# Ranking nanobody variants against Enterocin A Immunity

The target, Enterocin A Immunity from Streptococcus: MLFTKNRKKRDEYYQQIDRIYNNDSIIISSKLREELLTSAKGLQKGDQISYLAFKLYPFVCDEVLKNKSDELISFKKYLEKTRWKYYWGSVVRA

The starting nanobody, numbered sequentially along its chain: EVQLVESGGGLVQPGRSLTLSCAASGFYDGVIVDGWYRQAPGKQRELVAAIIGDKTLYADSVKGRFTISRDNAKNSIYLQMNSLRPEDTALYYCARFIFSPYRSDKVYWGQGTQVTVSS

The two are predicted to dock like this:
Amino acid sequence: MLFTKNRKKRDEYYQQIDRIYNNDSIIISSKLREELLTSAKGLQKGDQISYLAFKLYPFVCDEVLKNKSDELISFKKYLEKTRWKYYWGSVVRA
Amino acid sequence: EVQLVESGGGLVQPGRSLTLSCAASGFYDGVIVDGWYRQAPGKQRELVAAIIGDKTLYADSVKGRFTISRDNAKNSIYLQMNSLRPEDTALYYCARFIFSPYRSDKVYWGQGTQVTVSS
Repeated sequence: MLFTKNRKKRDEYYQQIDRIYNNDSIIISSKLREELLTSAKGLQKGDQISYLAFKLYPFVCDEVLKNKSDELISFKKYLEKTRWKYYWGSVVRA
Repeated sequence: EVQLVESGGGLVQPGRSLTLSCAASGFYDGVIVDGWYRQAPGKQRELVAAIIGDKTLYADSVKGRFTISRDNAKNSIYLQMNSLRPEDTALYYCARFIFSPYRSDKVYWGQGTQVTVSS
């Protein structure tokens, strides 16, 4: 039960990155490509998903300002929801 | 660098109100989360309230009595404390968290302001 939920969330995060990185119909900057790879490597190392989303979110926000594709906007919304756990976790543990 | 200066603490009777203020200075690129914490003698520091944009979080013990707010124009954070109880007696700190994608996260603490609730 707990193992299944954690794997499902990690698979979803990877799929979200993959949909942006490997989508030939959207053009993204070399900076965002680099940050997507860094995030995927962090996922493979076992980093917390909310932390990864937090780190990636501003770069996606910048990209959306340049290119308002539906895919990027949807990805931005996913990261926004996912990163909130990092902020609250950090503050509570302080 | 961020500097935080608390004010508004004091000695009050139970049931009364106080407003704590925290003046912040400095500018950063990133997500800012502001919070109020308290530490009573012999106890661990605990989160009282936190605010990110329009979202807030409260400790259960203060929910409904305390309200955190932020004035971006004045770069100030407030804690309205109503219906104060002796159990609220503590040294109150404001804190500012800066979450940046380019560098390590930072947290800044004020020096604290004492709140004493006593008959």

The structures and binding outcomes below were all estimated by computation, and none has been measured.

## Round 1: I52G

Replacing Ile52 in the binder's CDR2 with glycine gave a variant that ranked far higher than the starting design. The isoleucine had rested against target Trp84, Tyr87 and Trp88, whereas glycine only grazed the two tryptophans. Its neighbours moved in: binder Val31 gained contact with Trp84, and binder Val33 with both Trp84 and Trp88.

The isoleucine may therefore have acted as a spacer, holding CDR1 away from these large rings despite making contacts of its own. The I52G variant became the parent sequence, the best design so far and the base for further mutations.

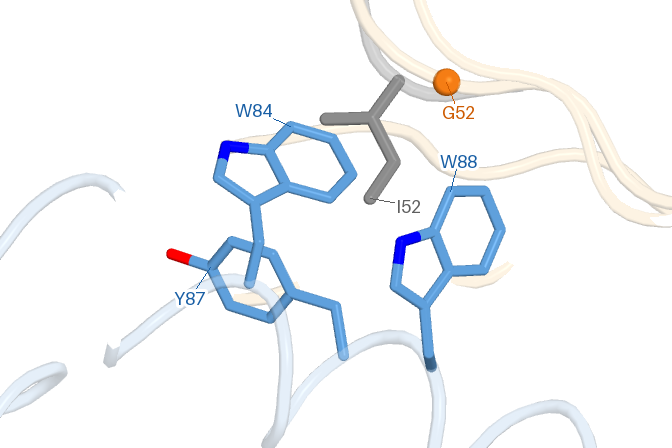
I52G beside target Trp84, Tyr87 and Trp88, with the old side chain in gray, the new residue in orange and the target's residues in blue. Each close-up shows one of several predicted models, with close polar atoms joined by dashes; the text follows the consensus of the predictions, so the two can differ.

## Round 2: V33Y

With tyrosine in place of Val33 in CDR1, the binder ranked far lower than the parent sequence. Valine had lain against target Trp84, Trp88 and Val91. Tyrosine kept the last two but traded Trp84 for Tyr87, and binder Val31 also lost Trp84.

New contacts in CDR3, from binder Tyr102 to target Phe59 and from binder Asp105 to target Tyr86, did not compensate. The ring was probably too bulky for the close fit that valine allowed, and Val33 was retained.

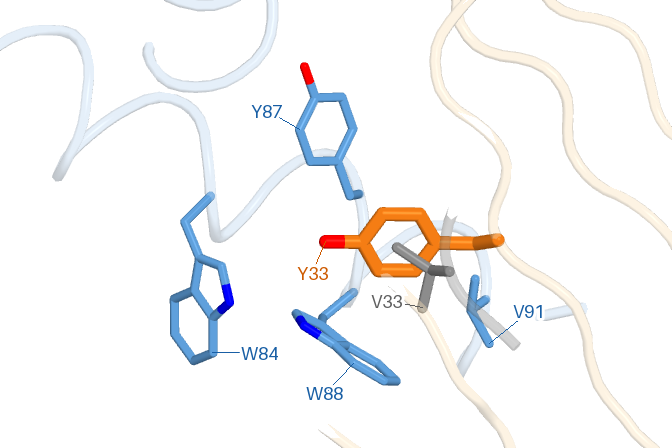
V33Y with target Trp84, Tyr87, Trp88 and Val91.

## Round 3: F99I

Changing Phe99 in CDR3 to isoleucine was expected to hurt binding severely. The phenyl ring had bridged target Phe54, Tyr86, Tyr87 and Ser90, and isoleucine reached only Tyr87.

The binder also shifted on the target. Its Val31 left Trp84 and Tyr87 for Phe54, its Pro101 moved from Phe54 to Asp47, and its Asp54 formed a salt bridge with target Arg83. A shorter, branched side chain apparently could not anchor CDR3 in this aromatic patch. The parent sequence stayed as it was.

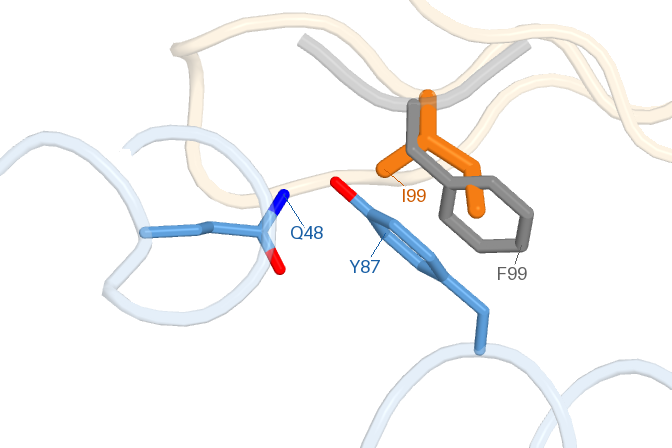
F99I with target Gln48 and Tyr87, showing the old binder superimposed on the new pose.

## Round 4: K55R

Arginine at the binder's Lys55, in CDR2, left the ranking essentially unchanged. Both side chains lay along target Trp84 and Trp88, and arginine added a salt bridge to target Glu80. Charged groups must shed some water to pair up, which may explain why the bridge brought no clear benefit. The mutation was not carried forward.

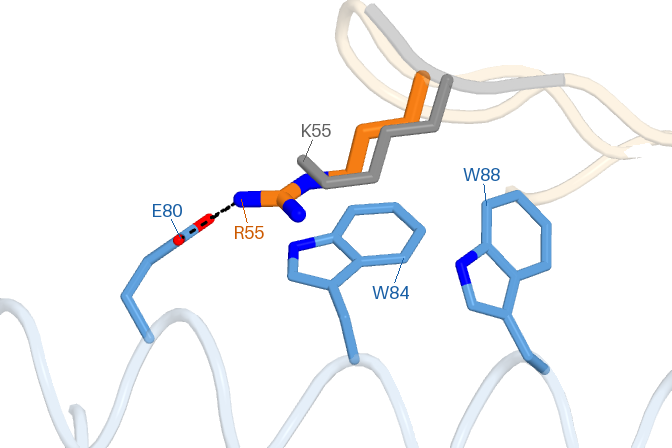
K55R near target Glu80, Trp84 and Trp88.

## Round 5: F99W

Tryptophan in place of the CDR3 residue Phe99 underperformed the parent sequence by a wide margin in silico. Although larger than phenylalanine, it held only target Tyr87 and gave up Phe54, Tyr86 and Ser90. Binder Lys55 lost target Trp84 as well. Aromatic character alone thus seemed insufficient, perhaps because the double ring could not settle where the single ring had. Phe99 stayed.

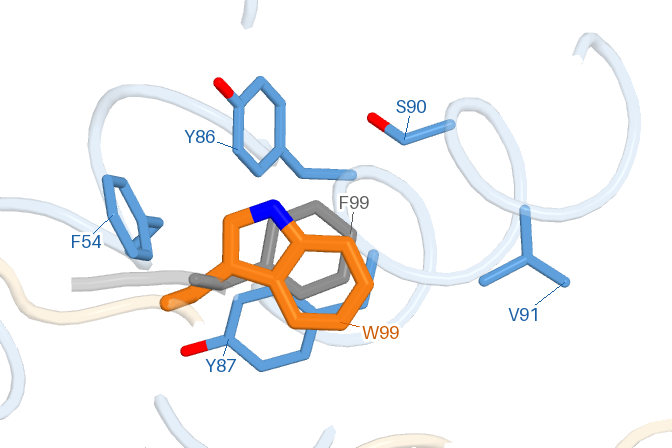
F99W among target Phe54, Tyr86, Tyr87, Ser90 and Val91.

## Round 6: G52L

Mutating Gly52 in CDR2 to leucine sent the design far down the ranking. Where glycine had only brushed the target, leucine pressed against Trp84, Tyr87 and Trp88, much as the original isoleucine had. Meanwhile binder Val31 and Val33 lost target Trp84, and binder Lys55 lost target Trp88. This near reversal of round 1 supported the idea that bulk here displaced more useful contacts, and glycine was kept.

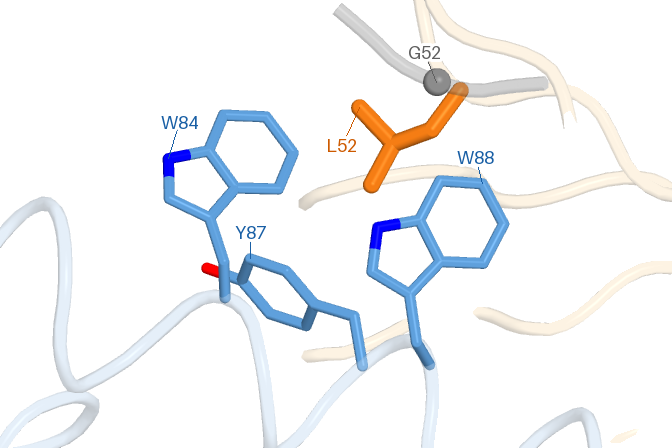
G52L with target Trp84, Tyr87 and Trp88.

## Round 7: D105M

A methionine replacing Asp105 in CDR3 ranked lower than the parent sequence. Aspartate had formed a hydrogen bond with target Tyr86, while methionine made only glancing contact with target Ser90. Binder Lys55 also came away from target Trp84. Methionine may have offered too little in return for these losses, although the contacts did not show which loss, if either, mattered. The mutation was set aside.

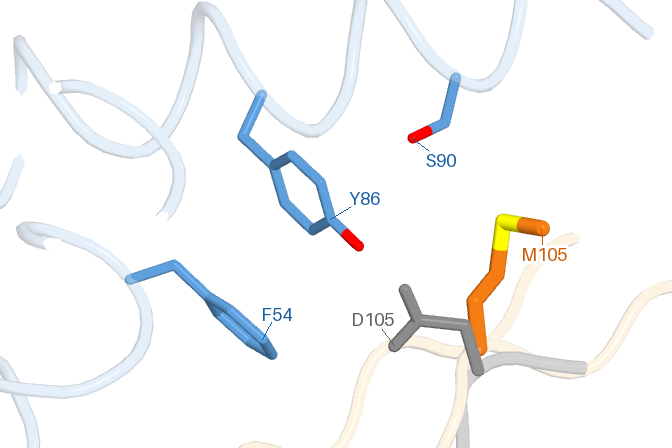
D105M beside target Phe54, Tyr86 and Ser90.

## Round 8: F97P

Proline at Phe97 in CDR3 was expected to hurt greatly. Phenylalanine had covered target Val91 and Ala94, but the variant could not be placed reliably on the target, leaving no new contacts to interpret. Proline both removes the ring and restricts the backbone, so it might have cost a hydrophobic contact, distorted the base of the loop, or both. The parent sequence kept Phe97.

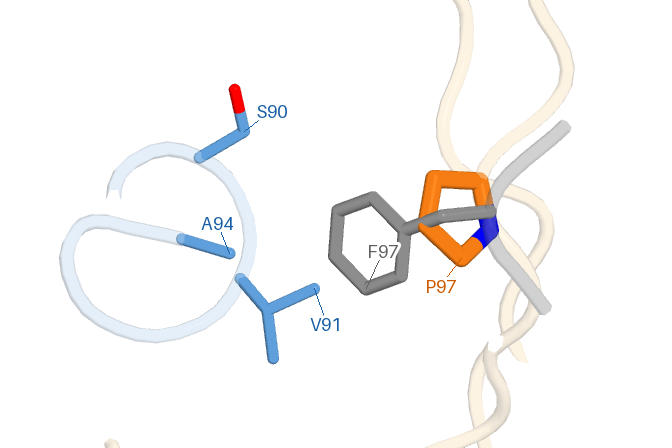
F97P superimposed on the earlier design's pose, with target Ser90, Val91 and Ala94.

## Round 9: D105L

When Asp105 in CDR3 became leucine, the variant outperformed the parent sequence in silico. Like methionine, leucine gave up the hydrogen bond to target Tyr86 and only skimmed target Ser90. Binder Val31 lost its contact with target Trp84.

The hydrogen bond was evidently dispensable, but the contacts did not explain why leucine helped where methionine hurt. One possibility was that its branched, less flexible side chain suited the loop better. D105L joined I52G in the parent sequence.

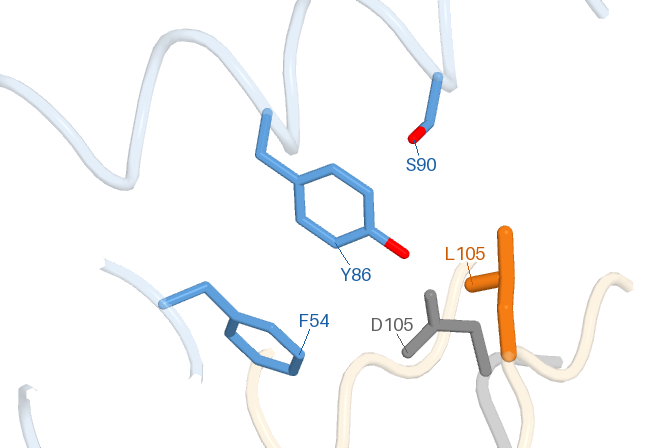
D105L beside target Phe54, Tyr86 and Ser90.

## Round 10: F99L

Leucine substituted for Phe99 in CDR3 ranked far below the updated parent sequence. No dependable binding arrangement emerged to compare with the ring's contacts to target Phe54, Tyr86, Tyr87 and Ser90. Together with isoleucine and tryptophan, this result suggested that the site called for the particular size and flat shape of phenylalanine, beyond simple hydrophobicity. The mutation was dropped.

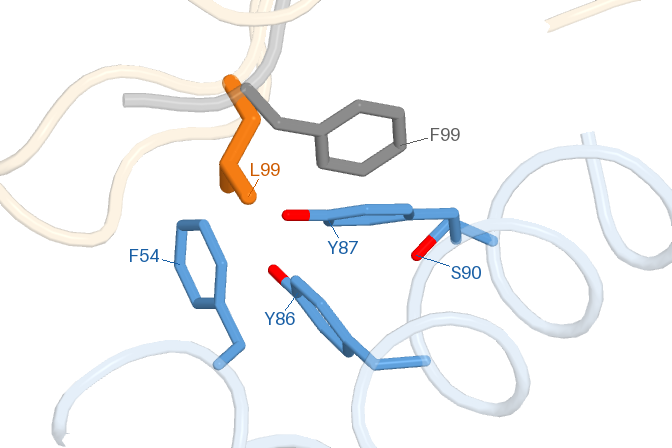
F99L overlaid on the earlier design's pose, with target Phe54, Tyr86, Tyr87 and Ser90.

## Round 11: L57V

Shortening Leu57 in CDR2 to valine lowered the ranking. Both residues contacted target Trp88, and binder Val31 even regained target Trp84, so the pattern of contacts gave no clear cause. Leucine's longer reach may have let it cover the tryptophan ring more fully. Leu57 remained in the parent sequence.

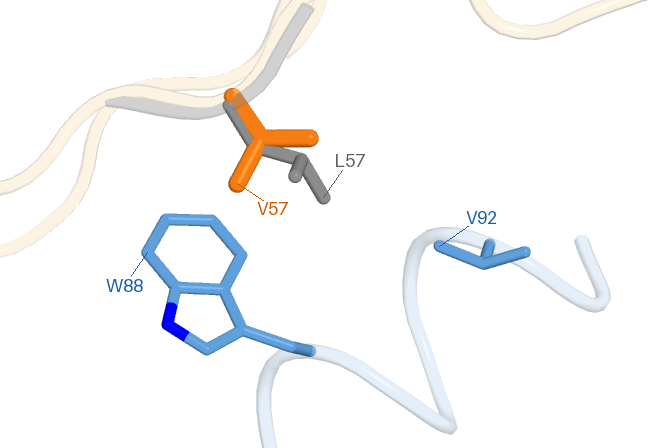
L57V with target Trp88 and Val92.

## Round 12: S100N

Exchanging Ser100 in CDR3 for asparagine was expected to help binding. Neither residue made more than light contact with target Phe54. The visible differences lay elsewhere, at target Trp84, which gained binder Val31 and lost binder Lys55.

Asparagine may have acted indirectly by adjusting the loop's conformation. The restored Val31 contact was not a sufficient explanation, since it had also appeared in the lower-ranked L57V variant. S100N was added to the parent sequence.

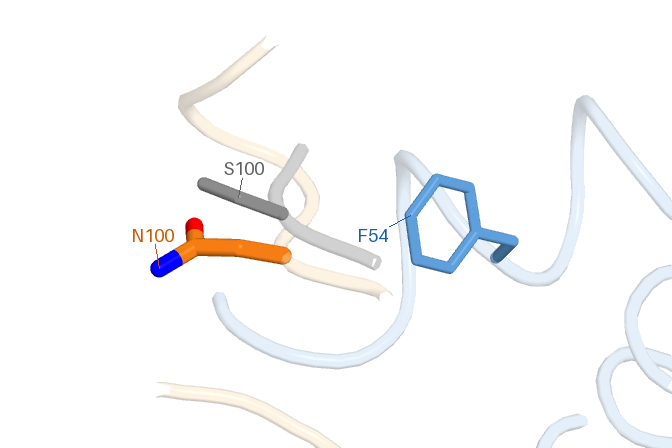
S100N next to target Phe54.

## Round 13: F97L

The variant with leucine at Phe97 in CDR3 heavily underperformed the new parent sequence in silico. Leucine kept target Val91 but contacted Ser90 instead of Ala94, while binder Lys55 returned to target Trp84. Because leucine lacks proline's backbone restriction and still fared poorly, the ring spanning Val91 and Ala94 probably mattered in its own right. Phe97 was retained.

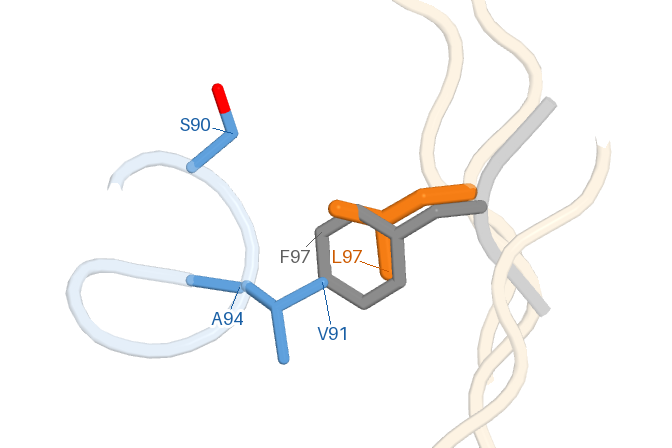
F97L with target Ser90, Val91 and Ala94.

## Round 14: G52L

Leucine was tried again at Gly52 in CDR2, now alongside D105L and S100N, and again ranked far lower. It replaced glycine's faint contacts with firm ones to target Trp84, Tyr87 and Trp88. As before, binder Val31 and Val33 lost Trp84, and binder Lys55 lost Trp88. The CDR3 mutations had apparently done nothing to make room at this position, so Gly52 stayed.

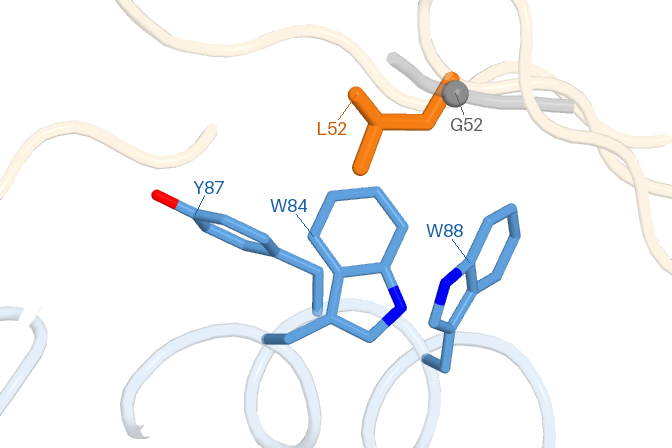
G52L beside target Trp84, Tyr87 and Trp88.

## Round 15: D54S

Serine in place of Asp54 in the binder's CDR2 ranked about level with the parent sequence. Neither side chain made a lasting contact with the target, which plausibly explained why removing the charge mattered so little. The mutation was not adopted.

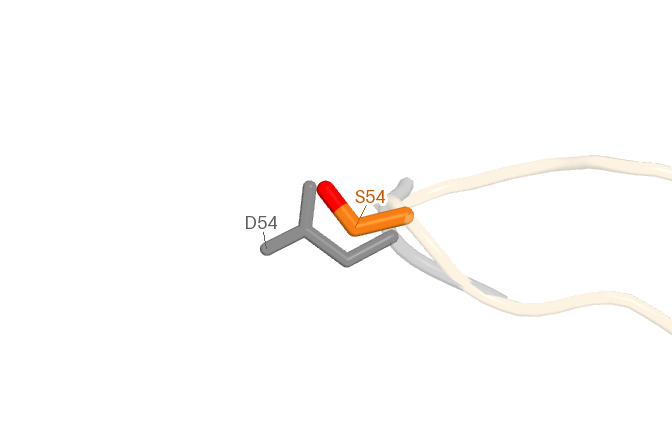
D54S, with no target residue near enough to be drawn.

## Round 16: G53D

Mutating Gly53 in CDR2 to aspartate made no appreciable difference in silico. Glycine had only grazed target Trp84, whereas aspartate lay against it, and binder Lys55 regained that ring too. However, the new carboxylate sat close to the negative charge of target Glu80. Added packing and repulsion may have roughly cancelled, and the parent sequence was left unchanged.

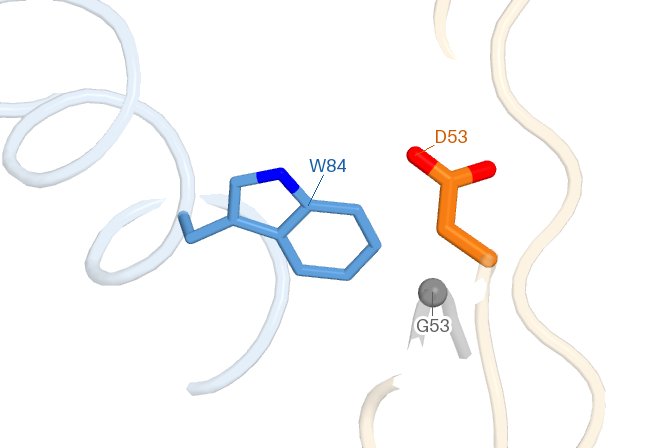
G53D next to target Trp84.

## The final design: I52G, S100N and D105L

The best design overall was the parent sequence established in round 12. It ranked far higher than the starting nanobody, and its interface was predicted with confidence.

Final sequence: EVQLVESGGGLVQPGRSLTLSCAASGFYDGVIVDGWYRQAPGKQRELVAAIGGDKTLYADSVKGRFTISRDNAKNSIYLQMNSLRPEDTALYYCARFIFNPYRSLKVYWGQGTQVTVSS

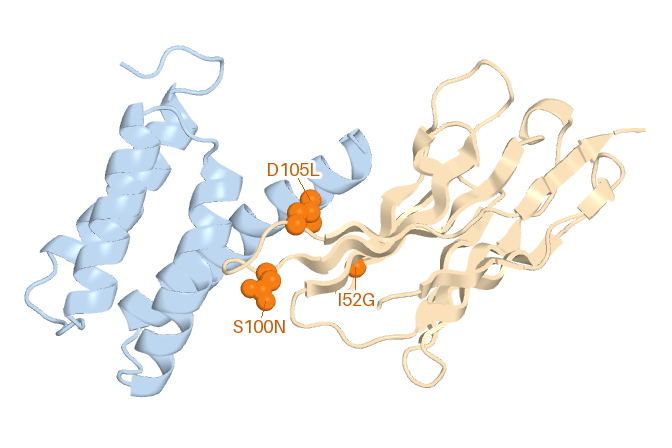
The whole final complex, with the target in pale blue, the binder in pale orange and the side chains that differ from the start as orange spheres.

## What the predictions favored

The modelled site was largely helical, aromatic and hydrophobic, and the predictions favored a close fit to its shape. In the binder's CDR3, that meant phenylalanine at position 99, against target Phe54, Tyr86, Tyr87 and Ser90, and at position 97, against target Val91 and Ala94. Every replacement tried for either ranked far lower.

Around target Trp84 and Trp88, the preferred binder had glycine at position 52, apparently leaving room for its Val31 and Val33 to approach the rings. Compact valine was favored over tyrosine at position 33, and leucine over the shorter valine at position 57. Binder Asn100 and Leu105 were also preferred, though their slight contacts left the reasons uncertain.

Several other binder residues contributed to the interface but were never varied. In the framework, Tyr37 hydrogen-bonded to the backbone of target Val91, Leu47 met target Val91 and Val92, and Tyr37 and Trp109 touched target Ala94. Binder Ala50 lay against target Trp88. Binder Pro101 and Tyr102 contacted target Pro58, with Pro101 also reaching target Phe54 and making a backbone hydrogen bond to target Lys55.

Altering charges or adding a salt bridge at binder positions 53 to 55 brought no predicted gain. Above all, the predictions favored keeping both CDR3 phenylalanines and avoiding bulky side chains at binder positions 33 and 52.